Side-chain swaps in a minibinder against a bacterial response regulator

The surface this binder covered had a hydrophobic patch formed mainly by two helices, edged with charged side chains and adjoined by polar loops. It belonged to a two-component system response regulator from Pseudomonadota, and the sequence used may be just one domain of that protein.

Target: MADVVLVDDNSNDADLALRVVRKTSSSSTTVLLEDGERAIEYFKQLMEDHPKDSAALNLPKLVLLDLKLPKLDGLEVLKFLRSHDVFKTMPIVVLSSSREIRDVKRSYELGVNSFAVKPVQFDQYLTRISALVSYWLTINELPRGA

Starting binder, 70 residues in three helices: NEEREEFRETMEKFLDIFADYLDAKRSGSDKEEREKYLEEMREFMRENPDIFREFERRMERRREEERERQ

Here is the predicted structure of the unmutated complex.
Amino acid sequence: MADVVLVDDNSNDADLALRVVRKTSSSSTTVLLEDGERAIEYFKQLMEDHPKDSAALNLPKLVLLDLKLPKLDGLEVLKFLRSHDVFKTMPIVVLSSSREIRDVKRSYELGVNSFAVKPVQFDQYLTRISALVSYWLTINELPRGA
Amino acid sequence: NEEREEFRETMEKFLDIFADYLDAKRSGSDKEEREKYLEEMREFMRENPDIFREFERRMERRREEERERQ
């Protein structure tokens, strides 16, 4: 169970991002998934644990998804997630090194909520992650029952 | 090992400055106070160039790799 799921194959960059998430939202739990196959397995397990009751969900409030992943590409992970109704309203934000319009367009065609480019500058990378976490965890309203 | 530990310790010090920035932002501090912490972060990066330049090189390389996939 996690409030923020990060799918990213670079463990040092990912560990840094998760530390920023915890500094931004100290009560939030985090999970790192290091490749696309692990991401698919994680969400399949969530479906198995709560197959019929979306209101009882351990769904994350935010999935930060890198496109370049080993084993299974991030676009394939996105496609998998959006092919299941239980994940239709789950916030997915691509956080990627890619600035290519093709990747942006394809991500939106597959149903991403937002596409953000990873800054090259270290301090900007941290502030970008913090901004995404702040919006999606505290400002965004999810259509989940109480 | 020793290098990974030094990296982690350096990152923890940097993240302490970042936490001060976040606290200032959440408390509604003025723009000048927030900019002070951002400048402290940049100064820390300049004082530790090997660590932070490596991060930036990795990010630039990954960006270039994505361009070349086209």

All structures were modelled, and the effect of each swap was judged from the predicted interface, so nothing here was measured.

Binder helix 1 lay across target Leu16, Arg19, Lys23, Phe122 and Leu126, and helix 2 reached Phe122 and Asp123. Helix 3 ran from Phe122 toward the target loops carrying Lys68 and Ser97 to Glu100. Each variant was made from, and compared with, the best design so far, called the reference.

1. R62Q changed a helix 3 arginine that formed salt bridges with target Asp9 and Asp66 while sitting near the like-charged Lys118. Predicted binding was about the same, and the reference stayed. The glutamine only grazed target Asp13, Ser97 and Lys118. Relief from repulsion may have offset the lost salt bridges.

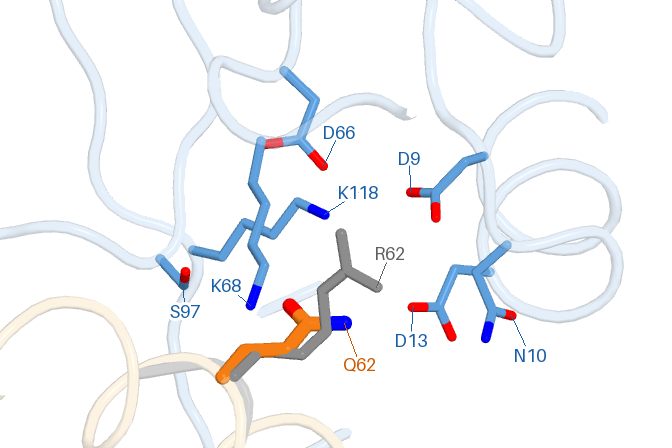
R62Q, with the old side chain gray, the new one orange, and target residues including Asp9, Asp66 and Lys118 blue. Throughout, dashed lines are the polar contacts of just the one model drawn; the discussion ignores those that don't recur across predictions.

2. M45Y replaced the helix 2 methionine resting against target Phe122 and Asp123. The variant ranked lower and was dropped. The tyrosine made no lasting contact with the target, perhaps because a rigid ring could not settle where the flexible methionine had.

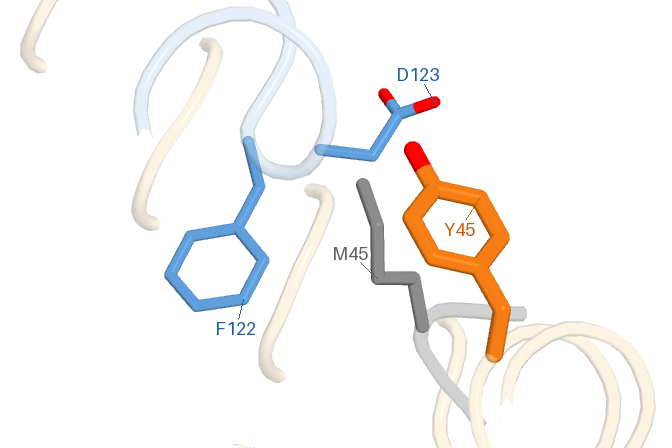
M45Y beside target Phe122 and Asp123.

3. E12Y exchanged a helix 1 glutamate that had a salt bridge to target Arg19. Predicted binding was stronger, and this became the reference. The tyrosine hydrogen-bonded to target Asp15 and lay against Leu16 and Arg19. Covering the leucine and the arginine's long side chain while still making a polar contact was probably worth more than the ion pair.

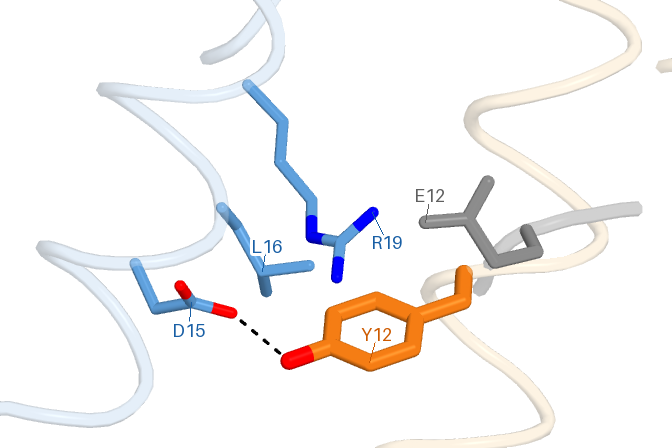
E12Y with target Asp15, Leu16 and Arg19.

4. E66L altered a helix 3 glutamate that touched target Lys68, Ser97 and Ser98, close to the like-charged Asp103. The variant was predicted to bind far worse. Leucine touched the same lysine and serines without the repulsion, while binder Arg26 lost its hydrogen bond to the backbone of target Thr24. A hydrophobic side chain was probably a poor match for such polar surroundings.

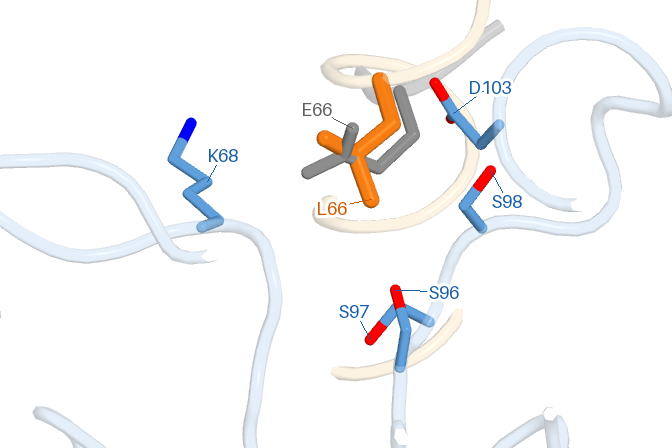
E66L among target Lys68, Ser97, Ser98 and Asp103.

5. R69V replaced an arginine in the binder's tail that sat near another positive charge, target Arg102. It ranked far lower. Valine found no steady partner, and binder Glu65 lost its salt bridge to target Lys68, among other shifts. The beta-branched valine may have unsettled the end of helix 3.

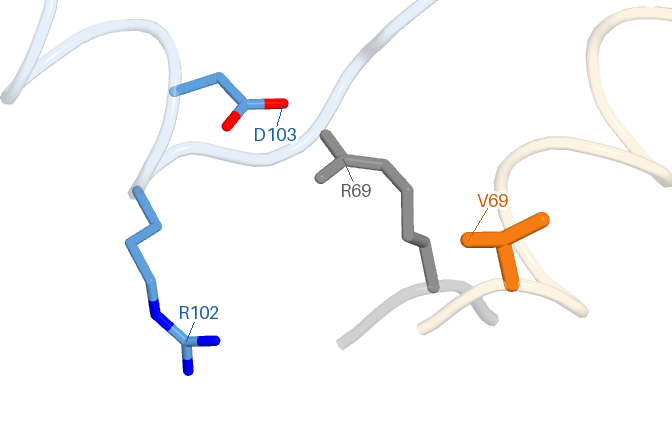
R69V near target Arg102 and Asp103.

6. Q70N shortened the binder's terminal glutamine, which hydrogen-bonded to target Glu100 and Arg102 and leaned on the latter. The ranking hardly moved, so the swap was not kept. Asparagine touched Glu100 but made neither hydrogen bond, suggesting that those bonds contributed little.

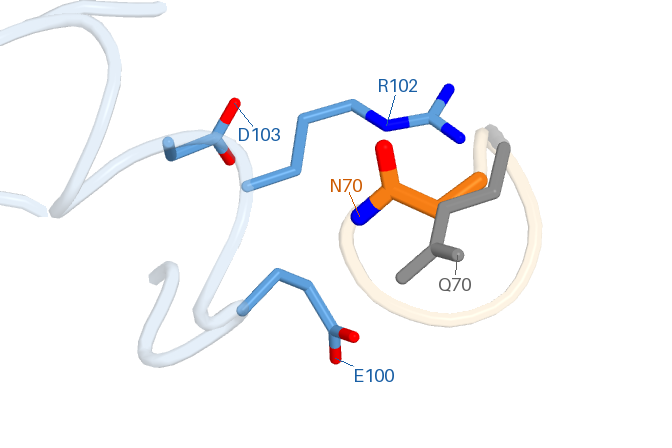
Q70N with target Glu100, Arg102 and Asp103.

7. E65D shortened the helix 3 glutamate paired with target Lys68. Predicted binding was essentially unchanged, and glutamate stayed. The aspartate scarcely reached the lysine, so this salt bridge seemed dispensable, as solvent-exposed ones often are.

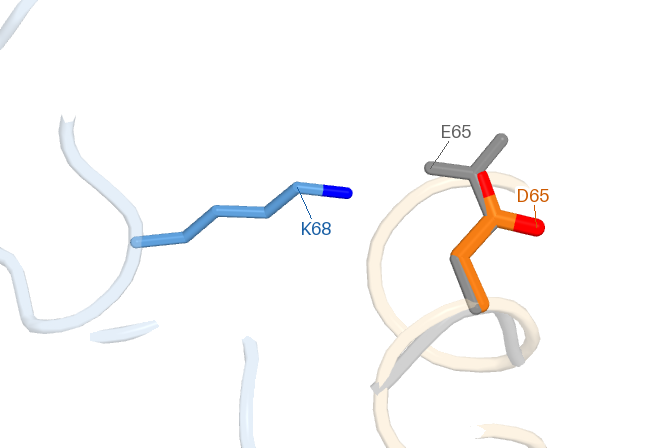
E65D next to target Lys68.

8. Q70A removed the terminal residue's side-chain amide, where glutamine had bonded to target Glu100 and Arg102. The variant ranked about level with the reference, which was retained. Alanine touched Glu100, and a backbone hydrogen bond linked it to Arg102. As with asparagine, the side chain here appeared to matter little.

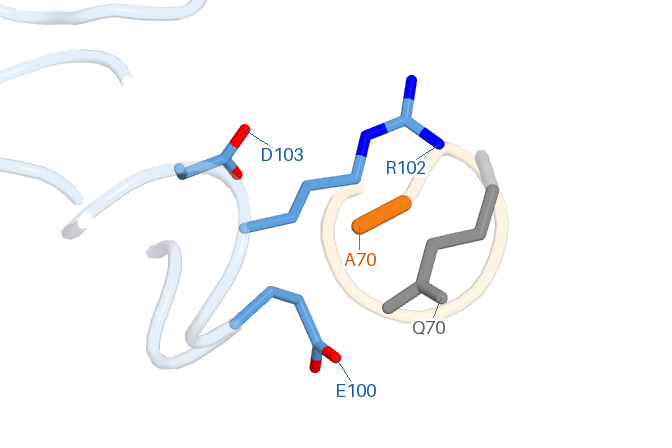
Q70A with target Glu100, Arg102 and Asp103.

9. F18L replaced a helix 1 phenylalanine nestled against target Leu126, Thr127 and Ser130. Predicted binding was far weaker. The binder could no longer be placed reliably, leaving no new contacts to interpret. Leucine presumably could not cover the surface that the broad ring had.

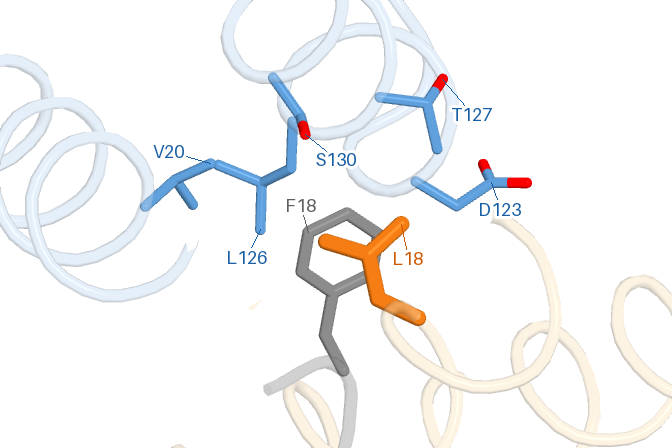
F18L with target Val20, Leu126, Thr127 and Ser130.

10. L22P put proline in place of a helix 1 leucine that touched target Lys23. This variant ranked far lower, and its position on the target was uncertain. Proline lacks the backbone amide hydrogen that a helix relies on, so it probably distorted helix 1.

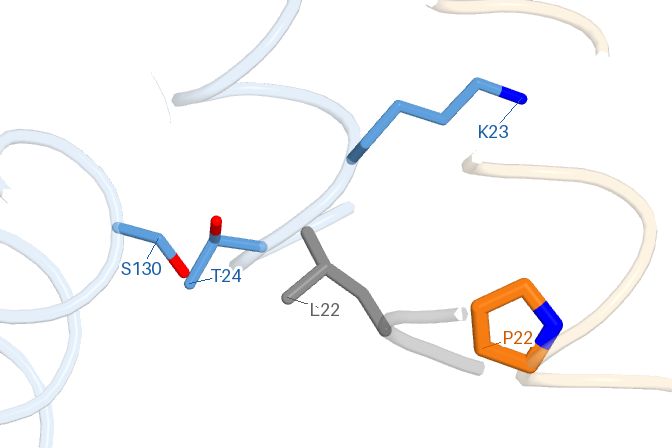
L22P laid onto the earlier design's pose, with target Lys23, Thr24 and Ser130.

11. E56R reversed the charge of a helix 3 glutamate lying against target Gln121. The variant was predicted to bind worse. Arginine contacted target Val120 instead, a small shift that did not clearly explain the decline.

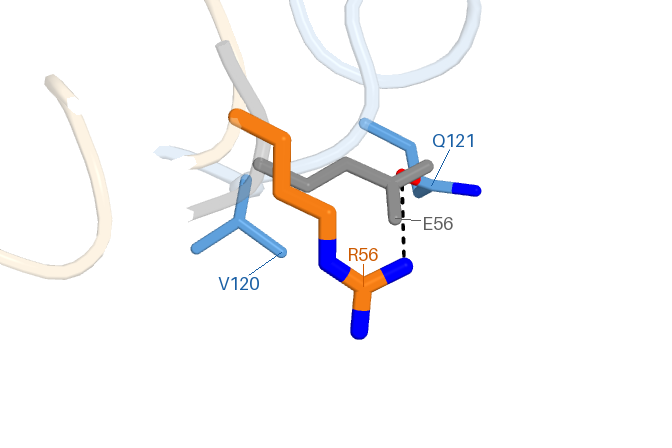
E56R beside target Val120 and Gln121.

12. E56N gave the same glutamate, the neighbor of target Gln121, a shorter, neutral replacement. Predicted binding was far weaker, and no trustworthy arrangement of the complex emerged. Both swaps here removed a negative charge, and asparagine's low helix propensity may have added a further cost.

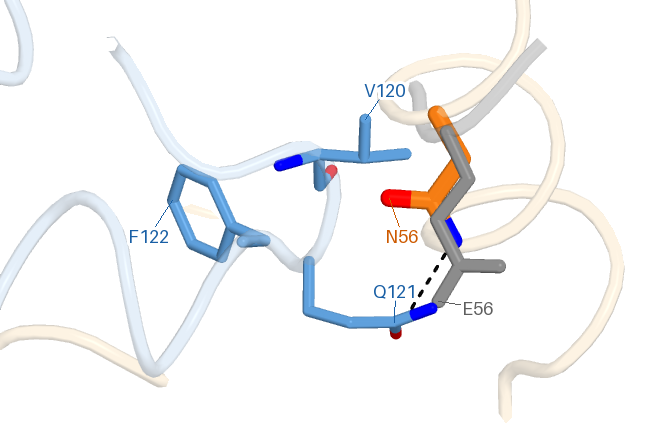
E56N with target Val120, Gln121 and Phe122.

13. F18I substituted isoleucine for the ring that met target Leu126, Thr127 and Ser130. It ranked far below the reference, with no dependable placement on the target. Taken with the leucine result, this suggested that the position needed the size or flat shape of phenylalanine as well as its hydrophobicity.

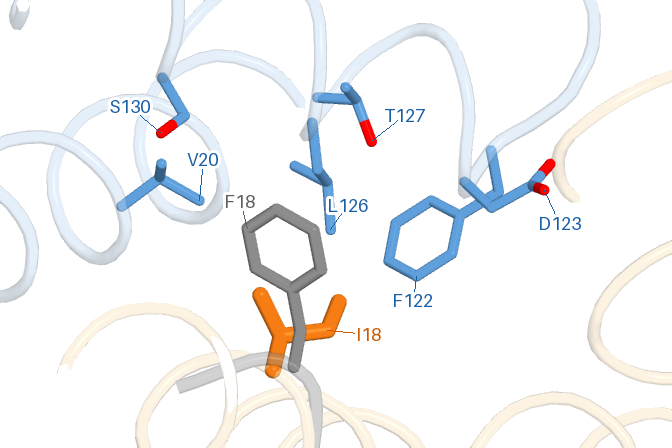
F18I with target Val20, Leu126, Thr127 and Ser130.

14. E2P changed a glutamate at the start of helix 1 that had no regular target contact. The variant ranked higher and became the reference. Proline had no steady contact either, and binder Glu56 merely moved from target Gln121 to Val120, so the contacts did not explain the gain. Proline suits the first turn of a helix, where no amide hydrogen is needed, and may have steadied this one.

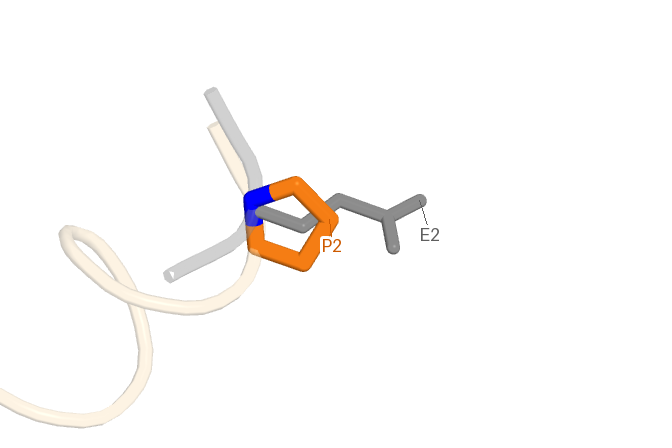
E2P, with no target residue close enough to be drawn.

15. F55Y added a hydroxyl to the helix 3 phenylalanine seated against target Val120, Phe122 and Tyr125. The result was much weaker predicted binding. Tyrosine kept both aromatic partners but touched target Asp13 instead of Val120. Binder Met59 lost contact with target Tyr125, and binder Arg62 switched from target Asp13 to Asp9 and Asp66. The hydroxyl was probably hard to accommodate in this hydrophobic cluster.

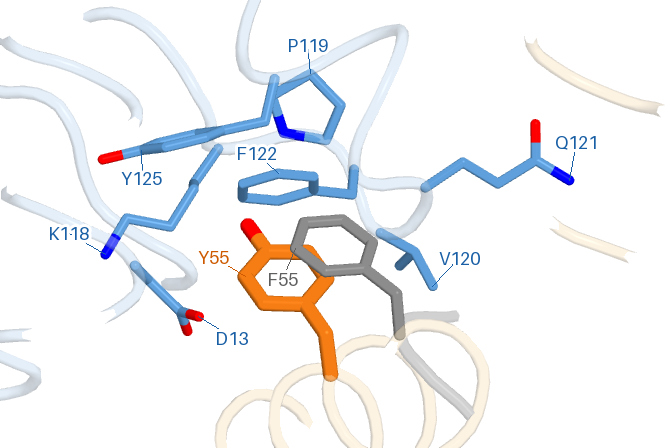
F55Y among target Asp13, Val120, Phe122 and Tyr125.

16. M11L replaced a helix 1 methionine in contact with target Phe122. The variant was predicted to bind better and became the reference. Leucine met the same ring, and no other contacts changed. Its lower flexibility may have made the same hydrophobic contact less costly to form.

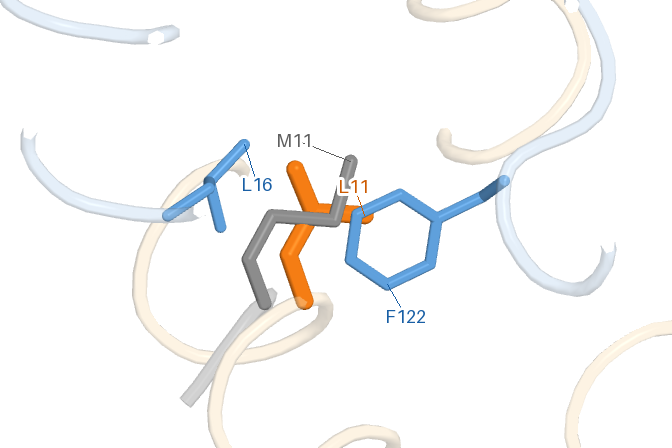
M11L with target Leu16 and Phe122.

17. L11N exchanged that leucine on target Phe122 for a polar residue of similar size. It ranked far lower. Asparagine touched both Phe122 and Leu16 of the target, while binder Tyr12 lost its contact with Leu16 and salt bridges along helix 3 rearranged. Burying an amide between hydrophobic side chains probably carried a penalty that methionine and leucine avoided.

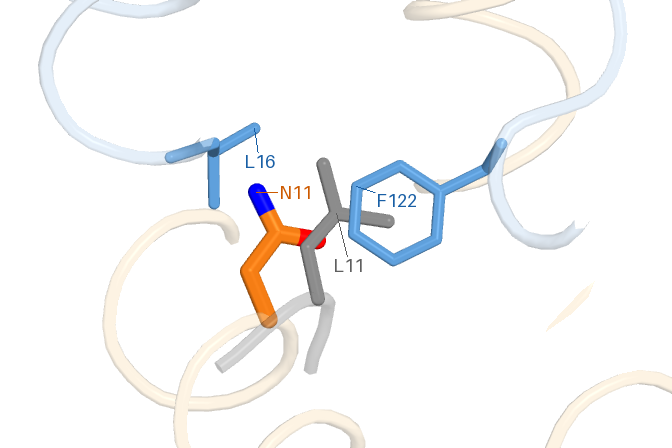
L11N with target Leu16 and Phe122.

The best design was variant 16, carrying E2P/M11L/E12Y. It ranked far higher than the start, and its interface was predicted with confidence.

Final binder: NPEREEFRETLYKFLDIFADYLDAKRSGSDKEEREKYLEEMREFMRENPDIFREFERRMERRREEERERQ

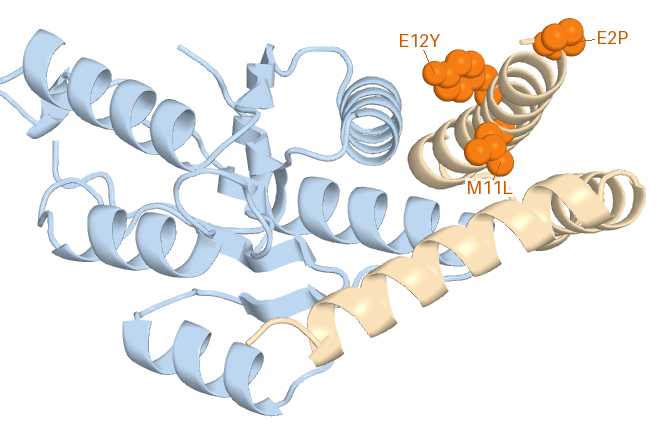
The final complex, with the target pale blue, the binder pale orange, and side chains that differ from the start as orange spheres.

Overall, the predictions favored a hydrophobic core against target Val120, Phe122, Tyr125 and Leu126, with leucine at binder position 11, phenylalanine at 18 and 55, and methionine alongside at 45. Binder Phe14, Leu15, Phe52 and Met59 also lined this patch but were never varied. At the rim, tyrosine at 12 was preferred to glutamate, and away from the interface so was proline at 2. Binder Glu56, Glu66 and Arg69 were best left alone, even though the last two sat near like charges, whereas positions 62, 65 and 70 tolerated the smaller residues tried. The predictions argued against polar groups at 11 or 55, smaller aliphatic residues at 18, tyrosine at 45, leucine at 66, valine at 69, and proline within the body of helix 1.